The target is ribosomal large subunit pseudouridine synthase D from Staphylococcus sp. EG-SA-1.

Target sequence: MAHRSLAAQIASHSLLRAYVALVHGHIKELTGTVDAPIARNPNRRKEMAVVPGGRRAVTHYKVLEEYEGYTLLECRLETGRTHQIRVHMAHIGRPVVGDPVYAKDTPDLGGQLLHAARIGFSHPVSGERMEFLSPVPAYFTGYLTKLRSRTIIDCSSIEYLQGVPKG

Starting minibinder: QKYKSPEEAAEALLREAEEAKERAAKLPKSDLGELMKYSRSLMRRVFRARRKAKKSPNKEKALRLLKEAIKILREVQEIIKERQQ

The predicted pose of the binder on its target:
């Protein structure tokens, strides 16, 4: 069994980084992948964008819950480009809720509803697969509580939202 | 299919929800993915019917039936999730 340092796992994409994101709109497929290169927007230097020839960027998503007008996603990153989830979700027409840069007609929440929820890696000595969860913070779950009375589908949200009331 | 009234639409949607629940208990595990997609689609139709019913003079019964349909469809989704684990 080959053991890798944490730095090597980052370089080889063996480090699991998963986020919980609330996006505007409906996601037709319950799982999917956004594979689109990202670079700085040449016309808006403070923004990132999907740009042909940019750096490789790959985001895998899974629907956790769907509400009227919104979808809660798990986003797993193969790559870690600046604003990657925000740019990728906007690119597919489903921007992150509250995103002041990439979303139009979104609530002003003081920032986007996007949370780094899980980090997973192989222990560099033993090879044991390890995972750590960061609970979704109250400002995010408070918003979800308002939406959960209108849940269309609940696929697999329990581990991220333990203790959050269903609306 | 087109219905004359919000109440008729609500009755039909409730029957579909009840049928979906029976299927959730009986279908093989391999068919549960398609049933989940159907329940998602049906829930959307229920919410659309609810929005329409709120604007109708005969709204009270339609809204009660649609609330029950929503409850049943949530049960359908729980059954599917439990069986797929």
């Amino acid at each position: 069994m080959a053991h890798r340092s944490l730095a090597a796992q980052i370089a080889s994409h063996s480090l699991l980084r998963a986020y919980v994101a609330l996006v505007h709109g409906h996601i037709k497929e319950l799982t999917g992948t956004v594979d689109a290169p990202i670079a700085r927007n040449p016309n808006r230097r403070k923004e990132m964008a999907v740009v042909p020839g940019g750096r490789r960027a790959v985001t895998h998503y899974k629907v956790l819950e769907e509400y009227e007008g919104y979808t809660l996603l798990e986003c797993r990153l193969e790559t870690g480009r600046t604003h990657q989830i925000r740019v990728h979700m906007a690119h597919i027409g489903r921007p992150v809720v509250g995103d002041p840069v990439y979303a139009k007609d979104t609530p002003d929440l003081g920032g986007q509803l996007l949370h780094a929820a899980r980090i997973g890696f192989s222990h560099p000595v033993s090879g044991e697969r390890m995972e750590f969860l960061s609970p979704v913070p109250a400002y995010f779950t408070g918003y979800l509580t308002k939406l959960r009375s209108r849940t269309i589908i609940d696929c697999s949200s329990i581990e991220y939202l333990q203790g959050v009331p269903k609306g | 299919q087109k219905y004359k009234s919000p109440e008729e639409a609500a009755e039909a949607l409730l029957r579909e929800a009840e049928e979906a629940k029976e299927r959730a208990a009986k279908l093989p595990k391999s068919d549960l993915g398609e049933l989940m997609k159907y329940s998602r689609s049906l829930m959307r139709r229920v919410f659309r019917a609810r929005r329409k019913a709120k604007k109708s003079p005969n709204k009270e019964k339609a809204l009660r039936l649609l609330k029950e349909a929503i409850k049943i469809l949530r049960e359908v989704q729980e059954i599917i999730k439990e069986r797929q684990q």

Nothing here was measured; all structures and effects on binding are computed predictions.

The first variant, R44H+R74E, alters the starting design, which serves as the reference. Binder R44, in helix 2, hydrogen-bonds to target H26, lies against H26 and I152, and forms a salt bridge with E66. Binder R74, in helix 3, hydrogen-bonds to the backbone of target S149. The calculation disfavors the pair and yields no reliable pose. Losing either arginine's interactions could be responsible.

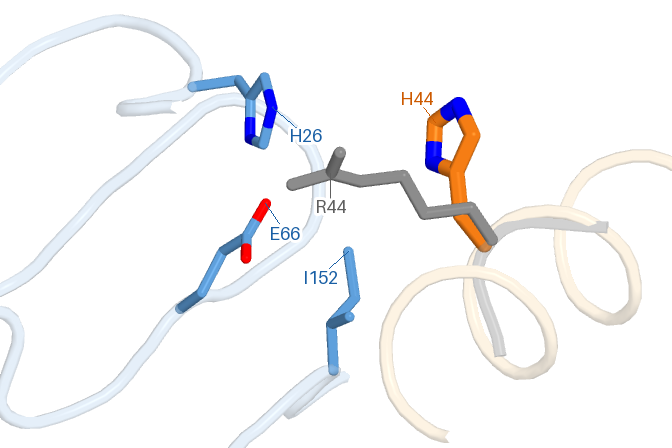
R44H overlaid on the reference pose, with the old side chain gray, the new one orange, and target H26, E66 and I152 blue. In every panel, a dashed line is a polar contact in that particular model; the text counts only contacts that most of the models share.

Q77E changes a helix 3 glutamine that touches target I153 and hydrogen-bonds to the backbone of I152 and D154. It is disfavored, and its placement is uncertain. Glutamate keeps the shape but cannot donate hydrogen bonds, and its charge may be unwelcome near target D154.

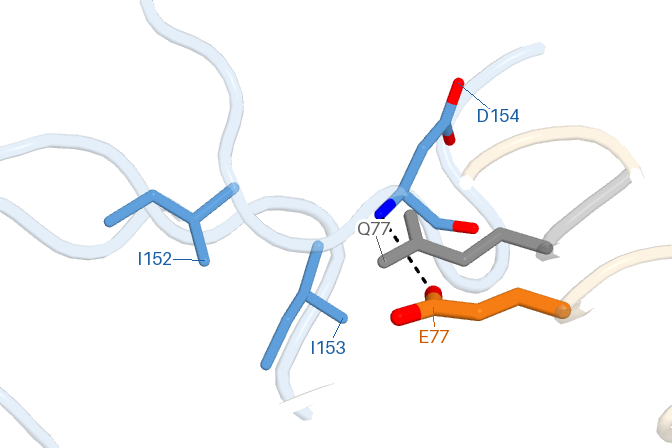
Q77E beside target I152, I153 and D154.

R74W+K81R replaces the arginine bonded to target S149 and a helix 3 lysine that touches target C155 and engages D154 through both backbone and charge. The calculation prefers the reference. With no dependable pose, the effects of the bulky indole and the larger cation remain unresolved.

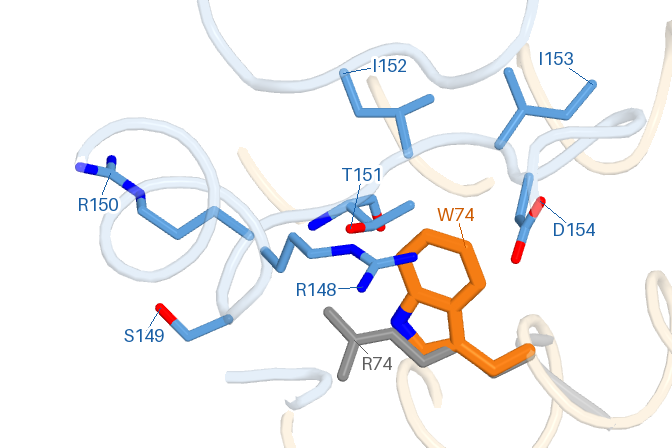
R74W overlaid on the reference pose, along target R148 through D154.

Q77R puts a long cation in place of the amide bonded to the target backbone. This variant is disfavored and has no clear binding geometry. Since both charges fare worse than glutamine, the site may prefer a neutral side chain.

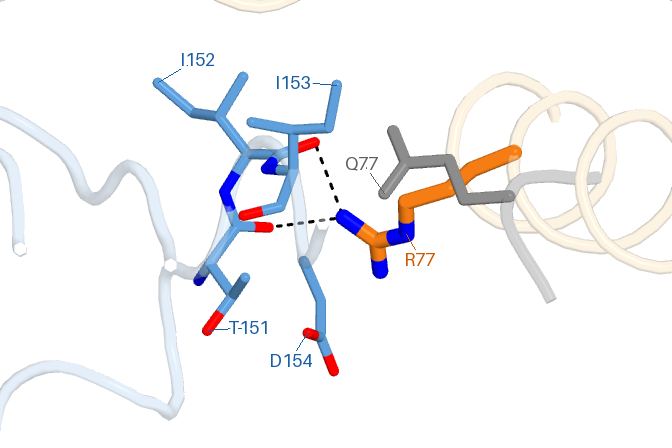
Q77R with target T151 through D154.

In E78P, the old helix 3 glutamate pairs with target K166 but also sits near the like-charged D154. The change is disfavored. No trustworthy pose emerges, though proline probably disturbs the helix as well as forfeiting the salt bridge.

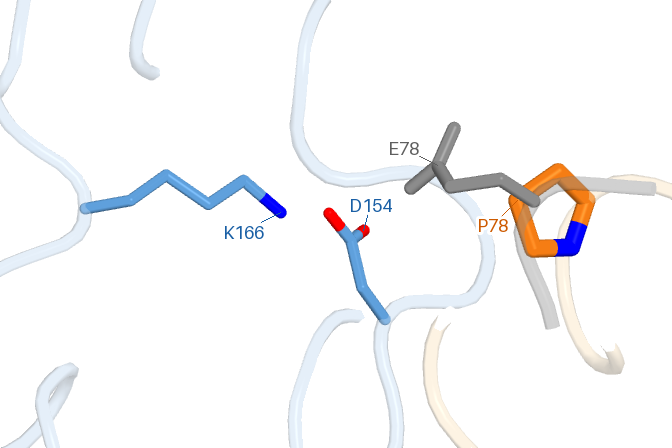
E78P near target D154 and K166.

R44P+Q77M removes the arginine spanning target H26, E66 and I152, together with the backbone-binding glutamine. The calculation disfavors it and leaves its contacts uncertain. Proline may distort helix 2, and methionine cannot reproduce the amide's hydrogen bonds; either could explain the result.

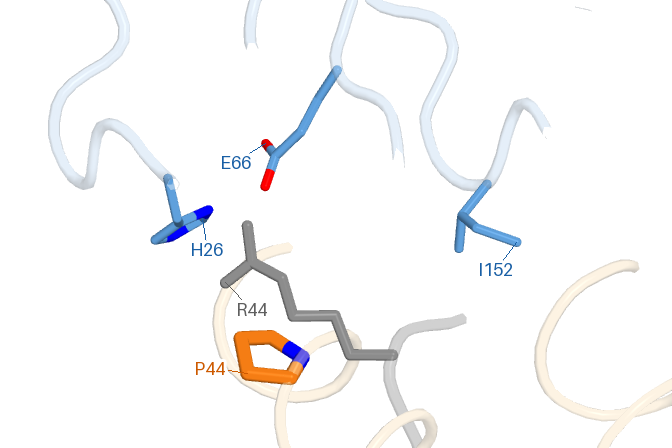
R44P with target H26, E66 and I152.

R74S shortens the binder residue that reaches the backbone of target S149. It is disfavored, with no settled pose. Serine can form hydrogen bonds but may be too short to reach the target.

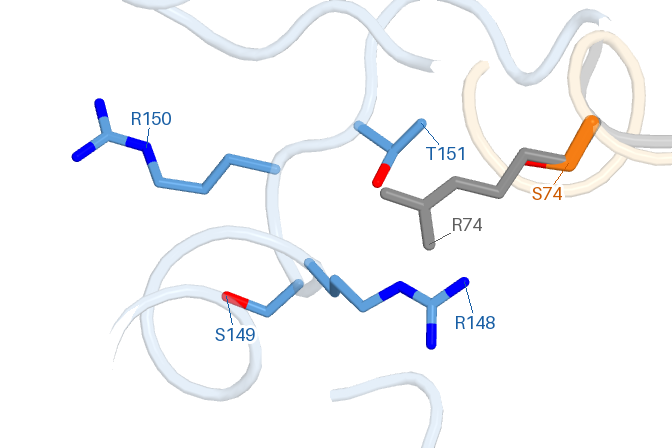
R74S overlaid on the reference pose, beside target R148 through T151.

R40Y+Q77E combines the earlier glutamate change with one in helix 2. Binder R40 hydrogen-bonds to target H26 and the backbone of I27 and K28, rests against L30 and I153, and pairs with E66. The combination is disfavored and cannot be placed reliably. Because Q77E is disfavored alone, this says little about tyrosine.

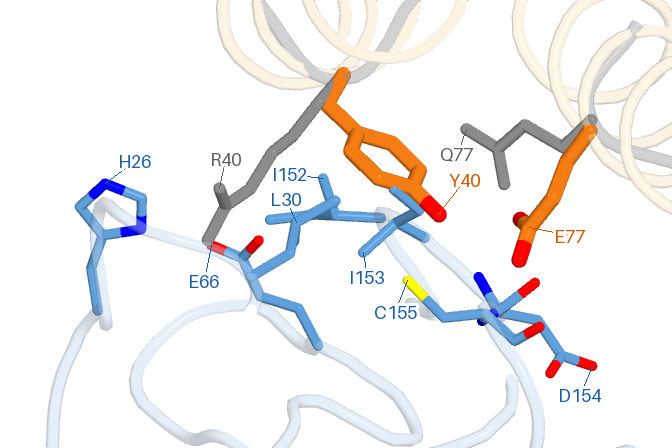
R40Y+Q77E overlaid on the reference pose, with target H26, L30, E66 and I152 through C155.

K37N+F47W changes two helix 2 residues. K37 has no persistent partner, while F47 lies against target E68, R150, T151 and I152. The calculation favors this variant, which becomes the reference. N37 only grazes target K28, and W47 rests on target R150. Binder R40 gains contact with target I152 but loses its hydrogen bond to H26, and binder R51 approaches the like-charged target R150. An indole is a plausible partner for arginine, but neither change is tested alone.

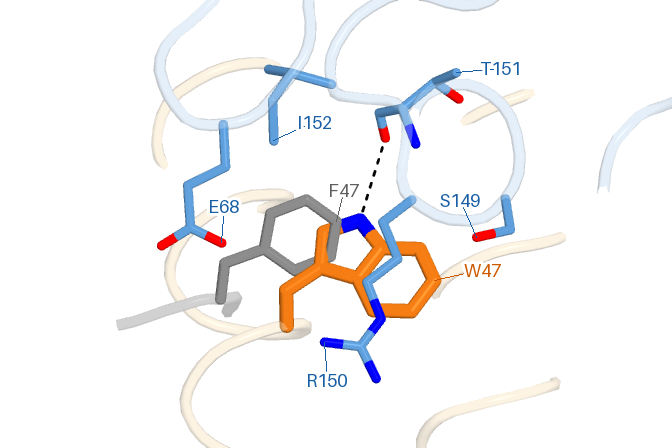
F47W among target E68 and S149 through I152.

R44G strips away the side chain that still engages target H26, E66 and I152. The result is disfavored, and the pose is indeterminate. Lost contacts and glycine's low helix propensity are both possible causes.

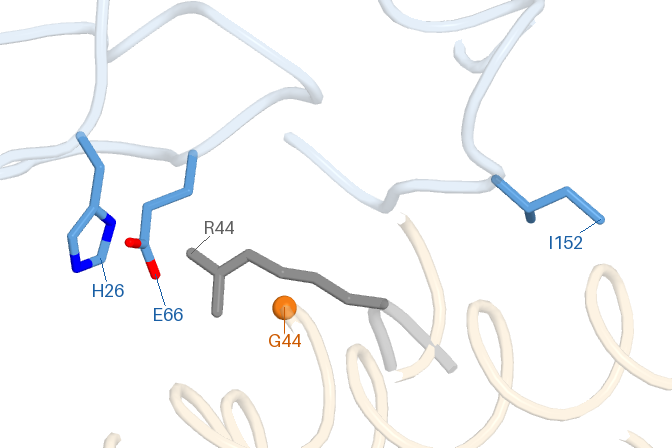
R44G facing target H26, E66 and I152.

K81L replaces a lysine that now touches target C155 and hydrogen-bonds to the backbone of D154. It is favored and carried forward. The pose shifts, and L81 settles against target I152 and I153, suggesting that these aliphatic side chains suit a hydrophobic partner. Binder R40 gains packing against target E66, and binder W47 against target Y67 and E68. In exchange, binder R40 and M43 leave target I152, and binder R44 loses its salt bridge.

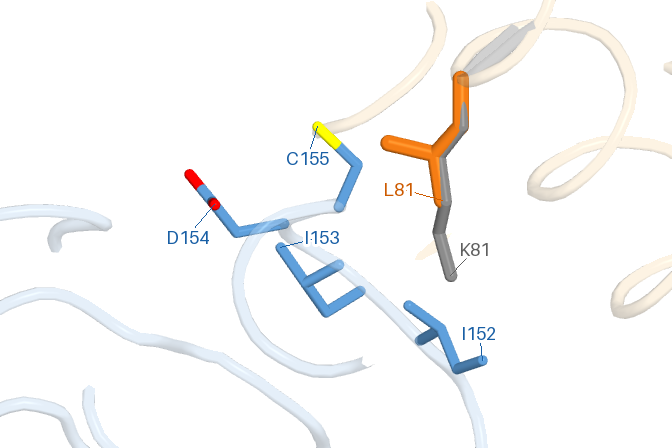
K81L with target I152 through C155, the old binder overlaid on the new pose.

R40W exchanges the arginine that bonds to the backbone of target I27 and K28, pairs with E66, and touches L30 and I153. The calculation strongly disfavors it and finds no convincing pose. Tryptophan offers packing surface but lacks the charge and the array of hydrogen-bond donors that this site appears to need.

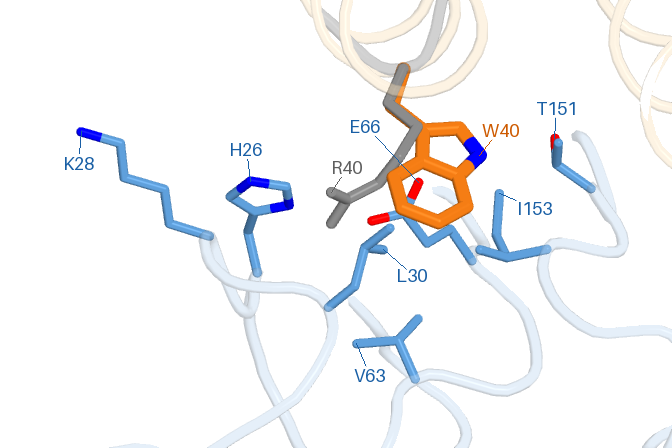
R40W overlaid on the reference pose, near target H26, K28, L30, E66 and I153.

W47Y+Q77N alters both contacting helices. In the reference, W47 lies against target Y67, E68 and S149 and hydrogen-bonds to S149, while Q77 merely touches target T151. The pair is favored, giving a new reference. Y47 keeps the packing against E68 and S149, and N77 keeps T151 while adding a hydrogen bond to the backbone of target I152. Binder R74 also gains contact with target R150 and a bond to the backbone of K166. The shorter amide may fit the shifted pose better, although its contribution cannot be separated from tyrosine's.

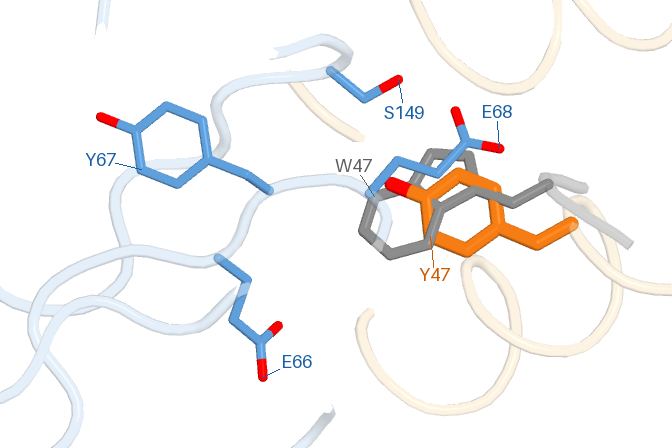
W47Y beside target E66, Y67, E68 and S149.

R74Q replaces an arginine that now leans on target R150 and hydrogen-bonds to the backbone of R150, K166 and G167. The calculation favors the change, and it is kept. Q74 retains the packing and backbone bond at R150 while giving up the others. Glutamine may supply the reach that serine lacks without placing a positive charge beside a target arginine, though serine was tried in an earlier design.

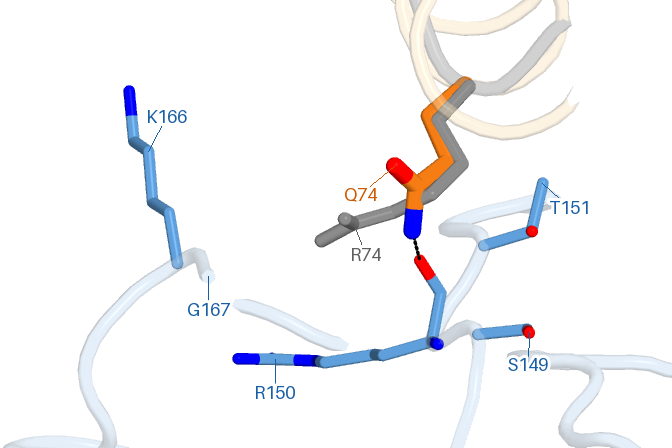
R74Q with target S149, R150, T151, K166 and G167.

L81F substitutes an aromatic ring for the leucine nestled against target I152 and I153. It is strongly disfavored. F81 meets target C155 instead of the isoleucines, and binder Q74 loses its packing against target R150. Hydrophobicity alone seems insufficient here, and the larger, flat ring probably fits less well than a branched chain.

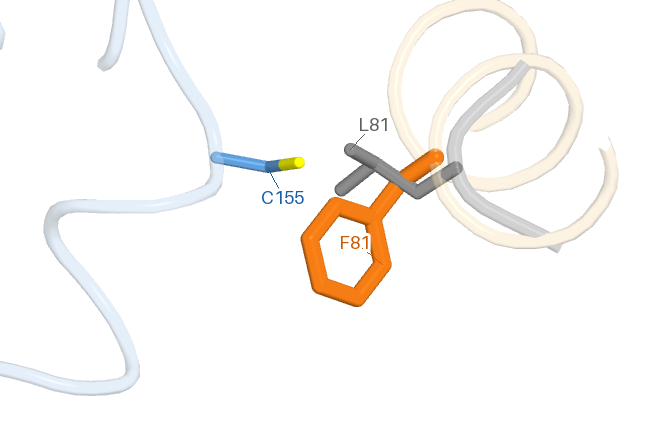
L81F with target C155, the old binder overlaid on the new pose.

R40V puts a short, branched residue where arginine links target E66 to the backbone of I27 and K28. The calculation disfavors it by a wide margin. The binder adopts a different pose, with V40 against target L109 and Y139, which suggests that the arginine's polar network helps fix where the binder sits.

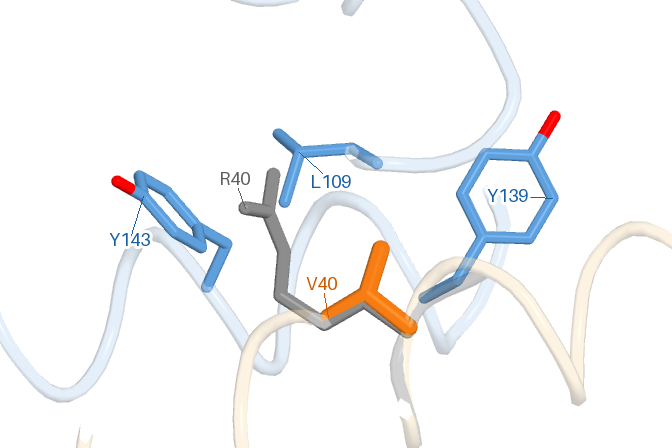
R40V with target L109, Y139 and Y143, the old binder overlaid on the new pose.

R40Q offers a neutral amide to those same partners of the arginine, target E66 and the I27 and K28 backbone. It is strongly disfavored, and no reliable pose results. Hydrogen-bonding ability apparently cannot substitute for arginine's combination of length and charge.

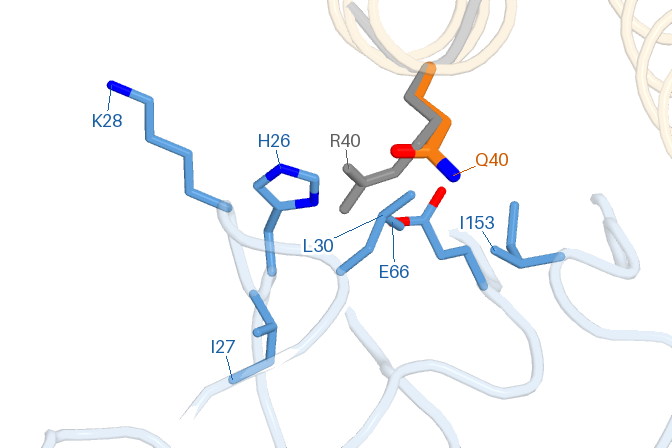
R40Q overlaid on the reference pose, among target H26, I27, K28, L30, E66 and I153.

The best design overall carries K37N+F47Y+R74Q+Q77N+K81L. The calculation strongly favors it over the start and predicts its interface with confidence.

Final sequence: QKYKSPEEAAEALLREAEEAKERAAKLPKSDLGELMNYSRSLMRRVYRARRKAKKSPNKEKALRLLKEAIKILQEVNEIILERQQ

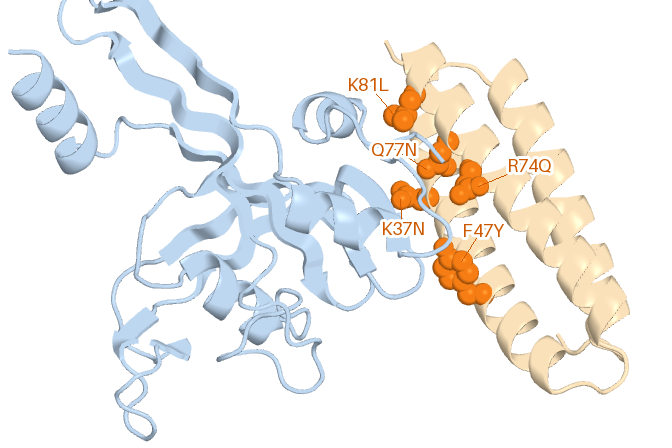
The final complex, with the target pale blue, the binder pale orange, and side chains that differ from the start as orange spheres.

Against this target, the predictions favor a binder anchored by arginine at position 40, which joins target E66 to the backbone of I27 and K28 while lying against L30 and I153. Along helix 2, they support keeping R44 against target H26 and an aromatic residue at 47, here tyrosine, against target E68 and S149. Binder M36, R50 and I70 also meet target I153, E68 and S149, respectively, but their preferences are untested.

On helix 3, the predictions favor neutral side chains that follow the target loop from R150 to I153. Glutamine at 74 and a neutral amide at 77 hydrogen-bond to its backbone, and leucine at 81 covers its isoleucines. The evidence for binder N37, Y47 and N77 comes only from paired changes. The predictions argue against replacing R40, and against glycine at 44, serine at 74, either charge at 77, phenylalanine at 81 and proline within the contacting helices.